# Mutating a minibinder against a ketosteroid isomerase-like protein

The target is a ketosteroid isomerase-like protein from Bacteroidota.

Target sequence: MTNKDLILAYFNCYEIGDRNRLQSLLDEDFQFSSPHDPMLTKEDYFRKCWPFHKKASAYHIDTFLEDKNSIFVIYTCTTDNENKFENAEYFQIENAKIKKVRVFYGTLNN

Starting binder sequence: MERPLTFDEQNFLTLVEMLEPFLTNKEKARSAKEIITVVYRVLVGLERFEGVSDEEIFREAIAKAEELRARRERLEQ

Structure prediction before any mutation:
């Protein structure tokens, strides 16, 4: 399984609501950060961020940049109300699991 | 008086600093420019850049990152 396959699986978990699979893709010491939440543990990530899967209908990766175990993506998300937004995320891979996600998100969203 | 960088500003500067090595890489420069451009558009607001080319947005994004870097340096003195 390539790093790209791992990132695609991450977004697919949001699309289909597969929490158990997402937990298996993430390292035990997984860390999440965004402008609003500078550091979330894996437990806090599932509490605060995972509920968005209920609104996310589809993801499309527009740009994929990989250097070793560092991956940057631009994606478009289509929400359950047919709105779309773009975002950028950084993924750090370690031992075939996602160790870190960093969201580069503006202060305003649709 | 210099205001501190906001979380959004620091996050953007971090992104640019992480991607700078790729801006001179023939195979990765286009993707690095696209990522910086998209993030900057979201930070500032999509309405501000309506009708503005990606290249112009990228140039403004880099100018902003240079301003932020200089401000961070002054605040540390």
């Amino acid at each position: 399984m390539t790093n790209k396959d791992l990132i695609l699986a991450y977004f697919n978990c949001y699309e289909i609501g597969d929490r158990n699979r997402l937990q298996s893709l993430l390292d035990e010491d997984f860390q999440f950060s965004s402008p609003h939440d500078p550091m979330l543990t894996k437990e806090d990530y599932f509490r605060k961020c995972w509920p968005f899967h209920k609104k996310a209908s589809a993801y499309h990766i527009d740009t994929f940049l990989e250097d070793k175990n560092s991956i940057f993506v631009i994606y478009t998300c289509t929400t359950d109300n047919e709105n779309k937004f773009e975002n950028a995320e950084y993924f750090q891979i370690e031992n075939a699991k996602i160790k870190k996600v960093r969201v580069f998100y503006g202060t305003l969203n649709n | 008086m210099e205001r501190p960088l906001t979380f959004d500003e620091q996050n953007f500067l971090t992104l640019v600093e992480m991607l700078e090595p790729f801006l001179t890489n023939k195979e990765k420069a286009r993707s690095a420019k696209e990522i910086i451009t998209v993030v900057y558009r979201v930070l500032v607001g999509l309405e501000r850049f309506e009708g503005v080319s990606d290249e112009e947005i990228f140039r403004e994004a880099i100018a902003k990152a240079e301003e932020l870097r200089a401000r961070r340096e002054r605040l540390e003195q």

None of these binders has been made or tested; all structures and binding effects are predictions.

## Asparagine 11 to tyrosine

Asn11, in the binder's first helix, hydrogen-bonds to target Arg102 and the Val103 backbone and rests against Phe104. Tyrosine here is predicted to diminish binding. It reaches target Ser33, Ser34 and Pro35 and hydrogen-bonds to both serines, but loses the original bonds. The site may accommodate a bulky ring poorly.

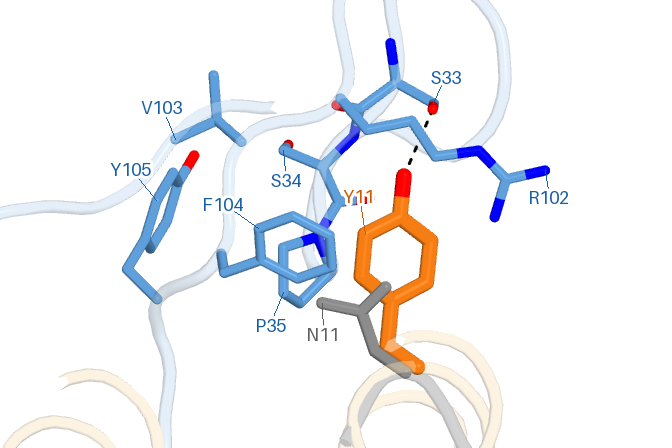
Asparagine 11 to tyrosine near target Ser33, Arg102 and Phe104, with the old side chain gray, the new one orange and target residues blue. In every panel, a dashed line is a polar contact in that particular model; a bond that most other predictions lack is treated as absent in the text.

## Isoleucine 35 to glutamate

Ile35, in the binder's second helix, sits against target Thr63, Leu65, Phe72 and Ile74. The glutamate design is expected to be a much weaker binder. It cannot be placed reliably on the target, probably because burying a charge in this greasy patch is costly.

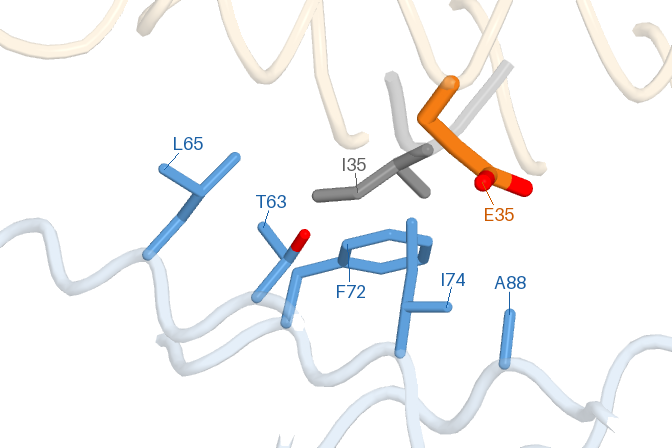
Isoleucine 35 to glutamate beside target Leu65, Phe72 and Ile74.

## Phenylalanine 7 to serine, threonine 14 to tryptophan, lysine 28 to asparagine

Binder Phe7 touches target Pro38, and binder Thr14 grazes target Arg102. Lys28, in a binder loop, forms a salt bridge with target Asp67 and hydrogen-bonds to the Glu66 backbone. The calculation disfavors these mutations.

On the target, the new serine meets Pro35, the tryptophan covers Tyr90, Arg102 and Phe104, and the asparagine touches Leu65. The added surface may not repay the lost lysine bonds.

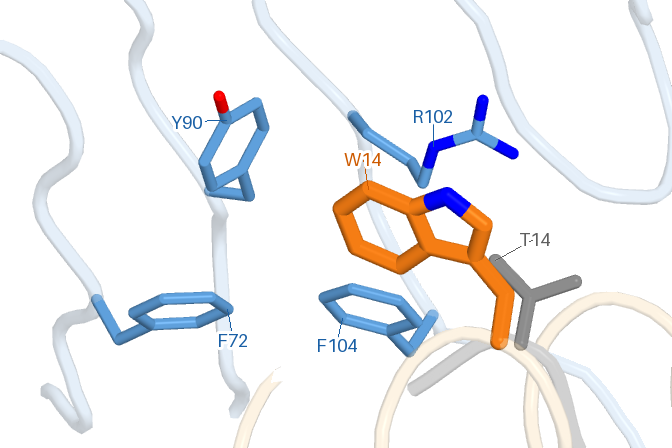
Threonine 14 to tryptophan near target Tyr90, Arg102 and Phe104.

## Asparagine 11 to valine

This mutation replaces the binder amide that bonds to target Arg102 and Val103. The result is a poorer predicted binder. Valine keeps only the contact with target Phe104, apparently giving up hydrogen bonds with nothing in return.

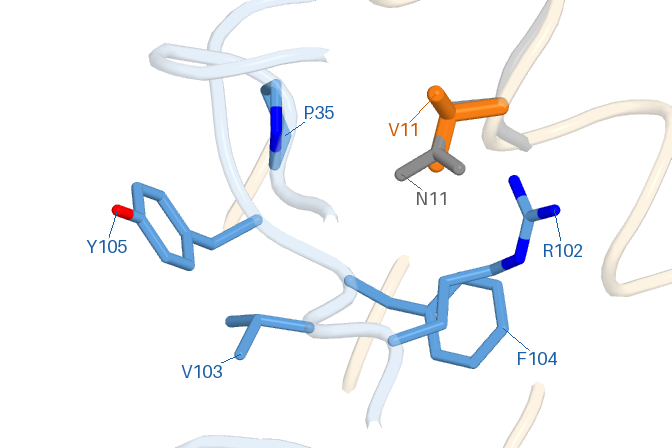
Asparagine 11 to valine beside target Arg102, Val103 and Phe104.

## Leucine 15 to methionine, lysine 28 to arginine, isoleucine 35 to glutamine

Binder Leu15 lies against target Phe72 and Phe104, the lysine pairs with target Asp67, and the isoleucine fills the greasy patch. Together, the mutations are predicted to diminish binding sharply. No dependable bound arrangement emerges. Polar glutamine is a plausible cause, given the glutamate result, but its effect is not isolated.

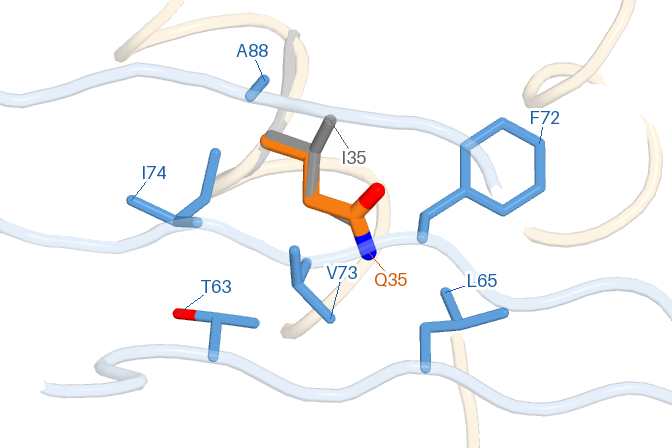
Isoleucine 35 to glutamine, laid onto the earlier design's pose, near target Leu65, Phe72 and Ile74.

## Leucine 15 to phenylalanine, methionine 18 to isoleucine, valine 38 to leucine, arginine 41 to lysine

Binder Leu15 and Met18 share target Phe72, with the methionine also reaching Tyr90. In the binder's second helix, Val38 touches target Ile74 and Glu86, and Arg41 forms a salt bridge with that glutamate. This design is strongly disfavored by the calculation.

The phenylalanine and leucine find extra neighbors, but the isoleucine misses target Tyr90 and the lysine has no lasting partner. Larger side chains may disturb how the helices sit on the target's strands.

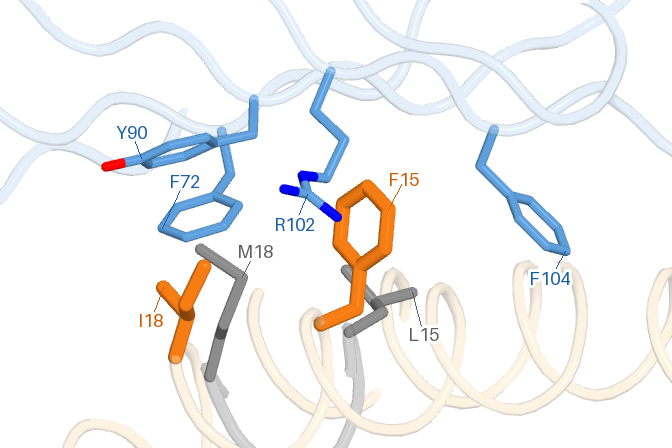
Leucine 15 to phenylalanine and methionine 18 to isoleucine near target Phe72, Tyr90 and Phe104.

## Phenylalanine 7 to tyrosine, lysine 28 to glycine, serine 31 to aspartate

Binder Phe7, Lys28 and Ser31 contact target Pro38, Asp67 and Leu65, respectively. Mutating them gives a far poorer predicted binder.

Tyrosine adds a hydrogen bond to the target's Ser34 backbone, but glycine loses the lysine's bonds, and binder Ile35 slips off target Phe72. The aspartate lies against target Thr63 and Leu65. Making this region more negative probably suits the nearby acidic target residues poorly.

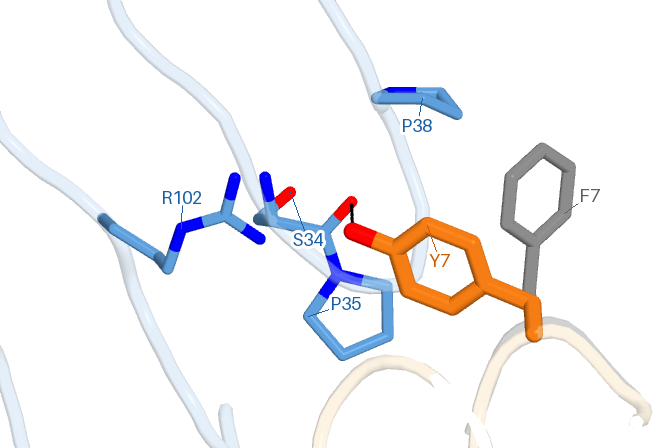
Phenylalanine 7 to tyrosine beside target Ser34, Pro35 and Pro38.

## Phenylalanine 7 to alanine, aspartate 8 to alanine, methionine 18 to leucine, valine 38 to leucine

Binder Phe7 and Asp8 touch target Pro38 and Thr107, respectively. The methionine spans target Phe72 and Tyr90, and the valine spans Ile74 and Glu86. A much weaker binder is expected from this combination.

Binder Leu38 keeps valine's partners, but Leu18 misses target Tyr90, both alanines lie near target Pro35, and the salt bridge to target Glu86 disappears. Several small losses may add up.

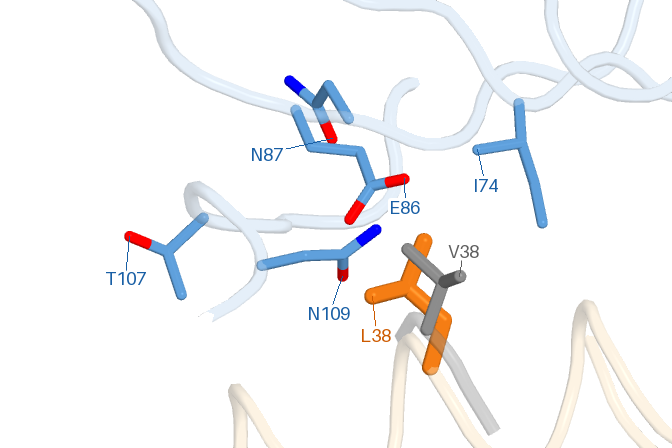
Valine 38 to leucine near target Ile74 and Glu86.

## Valine 42 to glycine

Val42, late in the binder's second helix, presses against target Gly106. Removing its side chain is predicted to boost binding, making this the best design so far.

Glycine only skims target Gly106 and Thr107, while binder Val39 leaves target Phe104 and the salt bridge to target Glu86 is lost. These contacts do not explain the gain, though relief of crowding is possible.

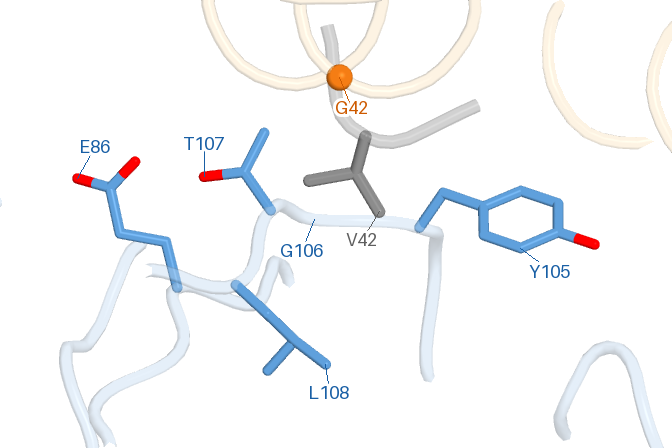
Valine 42 to glycine beside target Gly106 and Thr107.

## Phenylalanine 7 to proline, glutamate 34 to alanine, isoleucine 35 to leucine, aspartate 54 to glutamate

In the Gly42 binder, Phe7 touches target Pro35, Glu34 hydrogen-bonds to target Thr63, and Ile35 occupies the greasy patch. Asp54, in the binder's third helix, has no lasting target contact. The calculation favors this set, and all four mutations carry forward.

Proline keeps the Pro35 contact, alanine gives up the hydrogen bond, and leucine still covers target Leu65, Phe72 and Ile74. Binder Asn11 gains a bond to the target's Phe104 backbone, and binder Val39 regains contact with that residue. The helices may settle better, though no single mutation can take the credit.

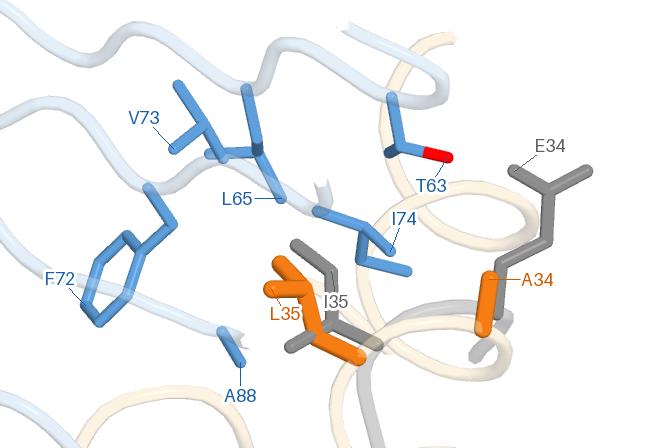
Isoleucine 35 to leucine and glutamate 34 to alanine near target Thr63, Leu65, Phe72 and Ile74.

## Threonine 14 to isoleucine, methionine 18 to arginine, leucine 19 to tyrosine, lysine 28 to leucine

Binder Thr14 now rests on target Arg102, binder Met18 and Leu19 meet target Phe72, and the lysine holds target Asp67. The mutated design is a far poorer predicted binder than the best design so far. Its position on the target is uncertain. Placing a charge among aromatic rings while removing a salt bridge could account for this.

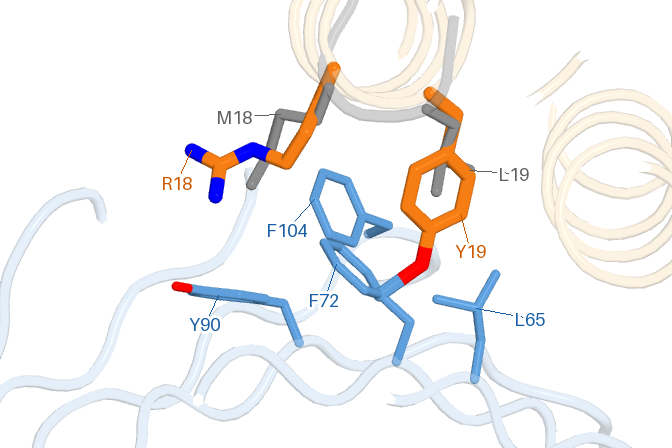
Methionine 18 to arginine and leucine 19 to tyrosine near target Phe72, Tyr90 and Phe104.

## Asparagine 11 to serine, serine 31 to lysine, leucine 46 to proline

Binder Asn11 bonds to target Arg102 and the Phe104 backbone, binder Ser31 touches target Leu65, and Leu46, in a binder loop, has no regular target partner. This design is expected to be a stronger binder and becomes the best design so far.

Lysine lies along target Thr63 and Leu65 and hydrogen-bonds to the Phe64 backbone. Serine touches target Pro35 without asparagine's bonds, so those are dispensable in this combination. The lysine may supply the gain, or proline may stiffen its loop without engaging the target.

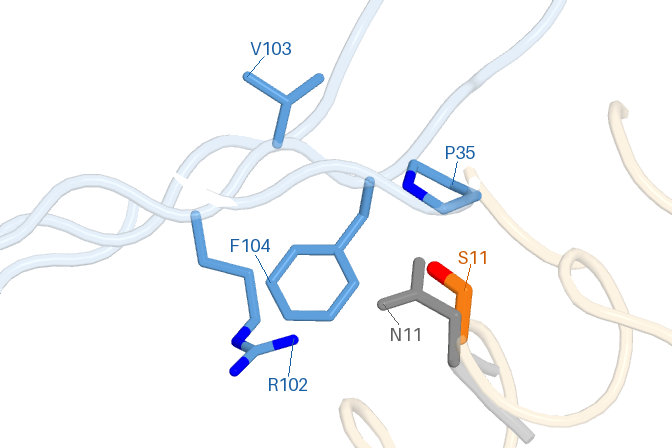
Asparagine 11 to serine near target Pro35, Arg102 and Phe104.

## Threonine 14 to serine, lysine 31 to leucine, arginine 41 to alanine

Binder Thr14, Lys31 and Arg41 now contact target Phe104, the Thr63 to Leu65 stretch and Thr107, respectively. Predicted binding is essentially unchanged, and the mutations are not kept.

Leucine retains target Thr63 and Leu65 without the backbone bond, serine bonds to target Arg102, and alanine hardly reaches target Thr107. Gains and losses may cancel.

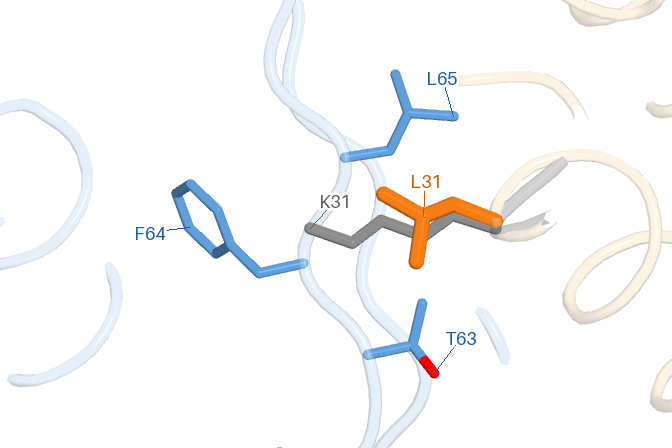
Lysine 31 to leucine beside target Thr63, Phe64 and Leu65.

## Phenylalanine 22 to arginine, lysine 31 to tyrosine, valine 38 to glutamine

Binder Phe22 leans on target Asp67, the lysine bonds to the target's Phe64 backbone, and the valine meets target Ile74 and Glu86. The calculation heavily disfavors these mutations.

Arginine gains a salt bridge to target Asp67 and glutamine a hydrogen bond to target Glu86, while tyrosine loses the backbone bond. The new polar pairs may not repay the cost of shedding water.

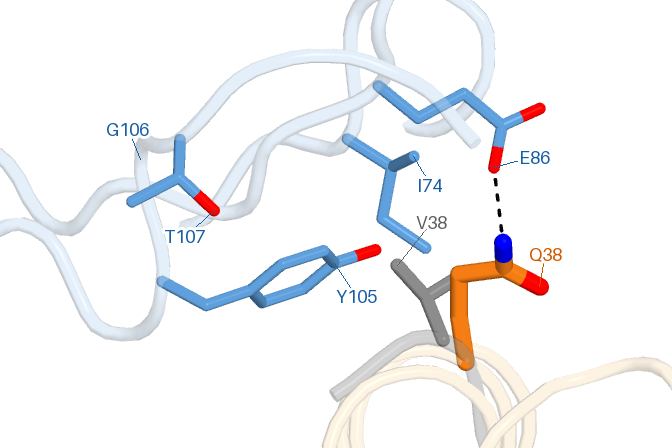
Valine 38 to glutamine near target Ile74 and Glu86.

## Alanine 34 to glutamate

Binder Ala34 only brushes target Ile74. Restoring the original glutamate leaves predicted binding about the same, so alanine stays. The hydrogen bond to target Thr63 returns, suggesting that it contributes little overall.

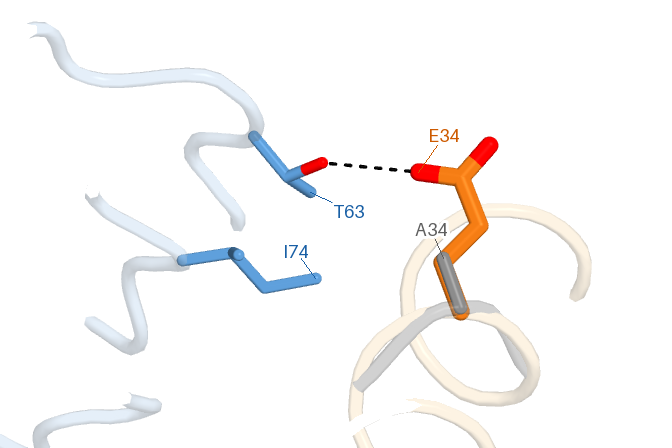
Alanine 34 to glutamate beside target Thr63 and Ile74.

## Proline 7 to isoleucine, serine 11 to phenylalanine, leucine 15 to tyrosine, glycine 42 to histidine

Binder Pro7 and Ser11 share target Pro35, the leucine touches target Phe72 and Phe104, and the glycine lies close to target Gly106. These mutations are predicted to diminish binding greatly.

The phenylalanine adds target Ser34 and Phe104, the tyrosine adds target Ala88, and the histidine bonds to target Glu86 and Tyr105. Binder Val38, however, loses target Glu86. Despite the extra contacts, so much bulk may strain the fit.

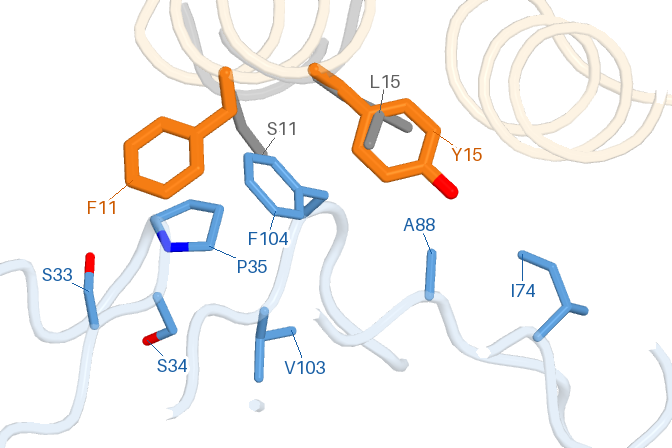
Serine 11 to phenylalanine and leucine 15 to tyrosine near target Pro35, Ala88 and Phe104.

## The resulting design and what the predictions favor

The best design overall carries Pro7, Ser11, Lys31, Ala34, Leu35, Gly42, Pro46 and Glu54. It is expected to be a much stronger binder than the starting design, and its interface is modelled with confidence.

Final sequence: MERPLTPDEQSFLTLVEMLEPFLTNKEKARKAKALITVVYRGLVGPERFEGVSEEEIFREAIAKAEELRARRERLEQ

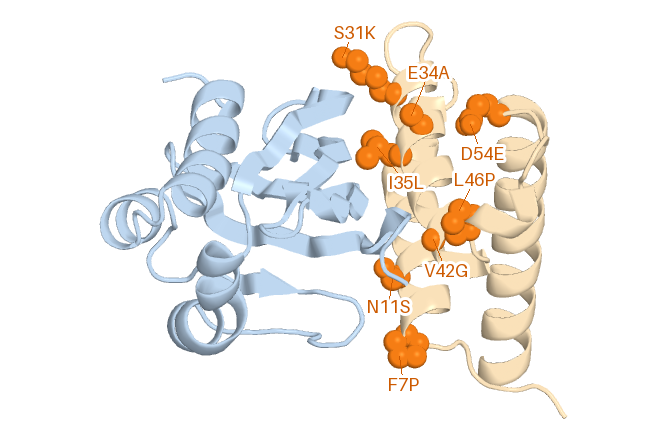
The final complex, with the target pale blue, the binder pale orange and side chains that differ from the start as orange spheres.

The predictions favor a hydrophobic binder face of Leu15, Met18, Leu19, Leu35, Val38 and Val39 over target Leu65, Phe72, Ile74, Tyr90 and Phe104. Binder position 35 suits leucine or isoleucine. At the edge, the favored designs keep binder Lys28 paired with target Asp67, and the best adds a long side chain at position 31 along target Thr63 and Leu65.

Small residues appear to suit binder positions 11 and 42, although only glycine 42 shows a benefit on its own. The bonds made by binder Glu34 and Arg41 seem optional. The calculation disfavors designs that put polar or charged groups in the hydrophobic face, place aromatic rings at binder positions 11 or 15, or replace Lys28, though most of that evidence comes from combined mutations.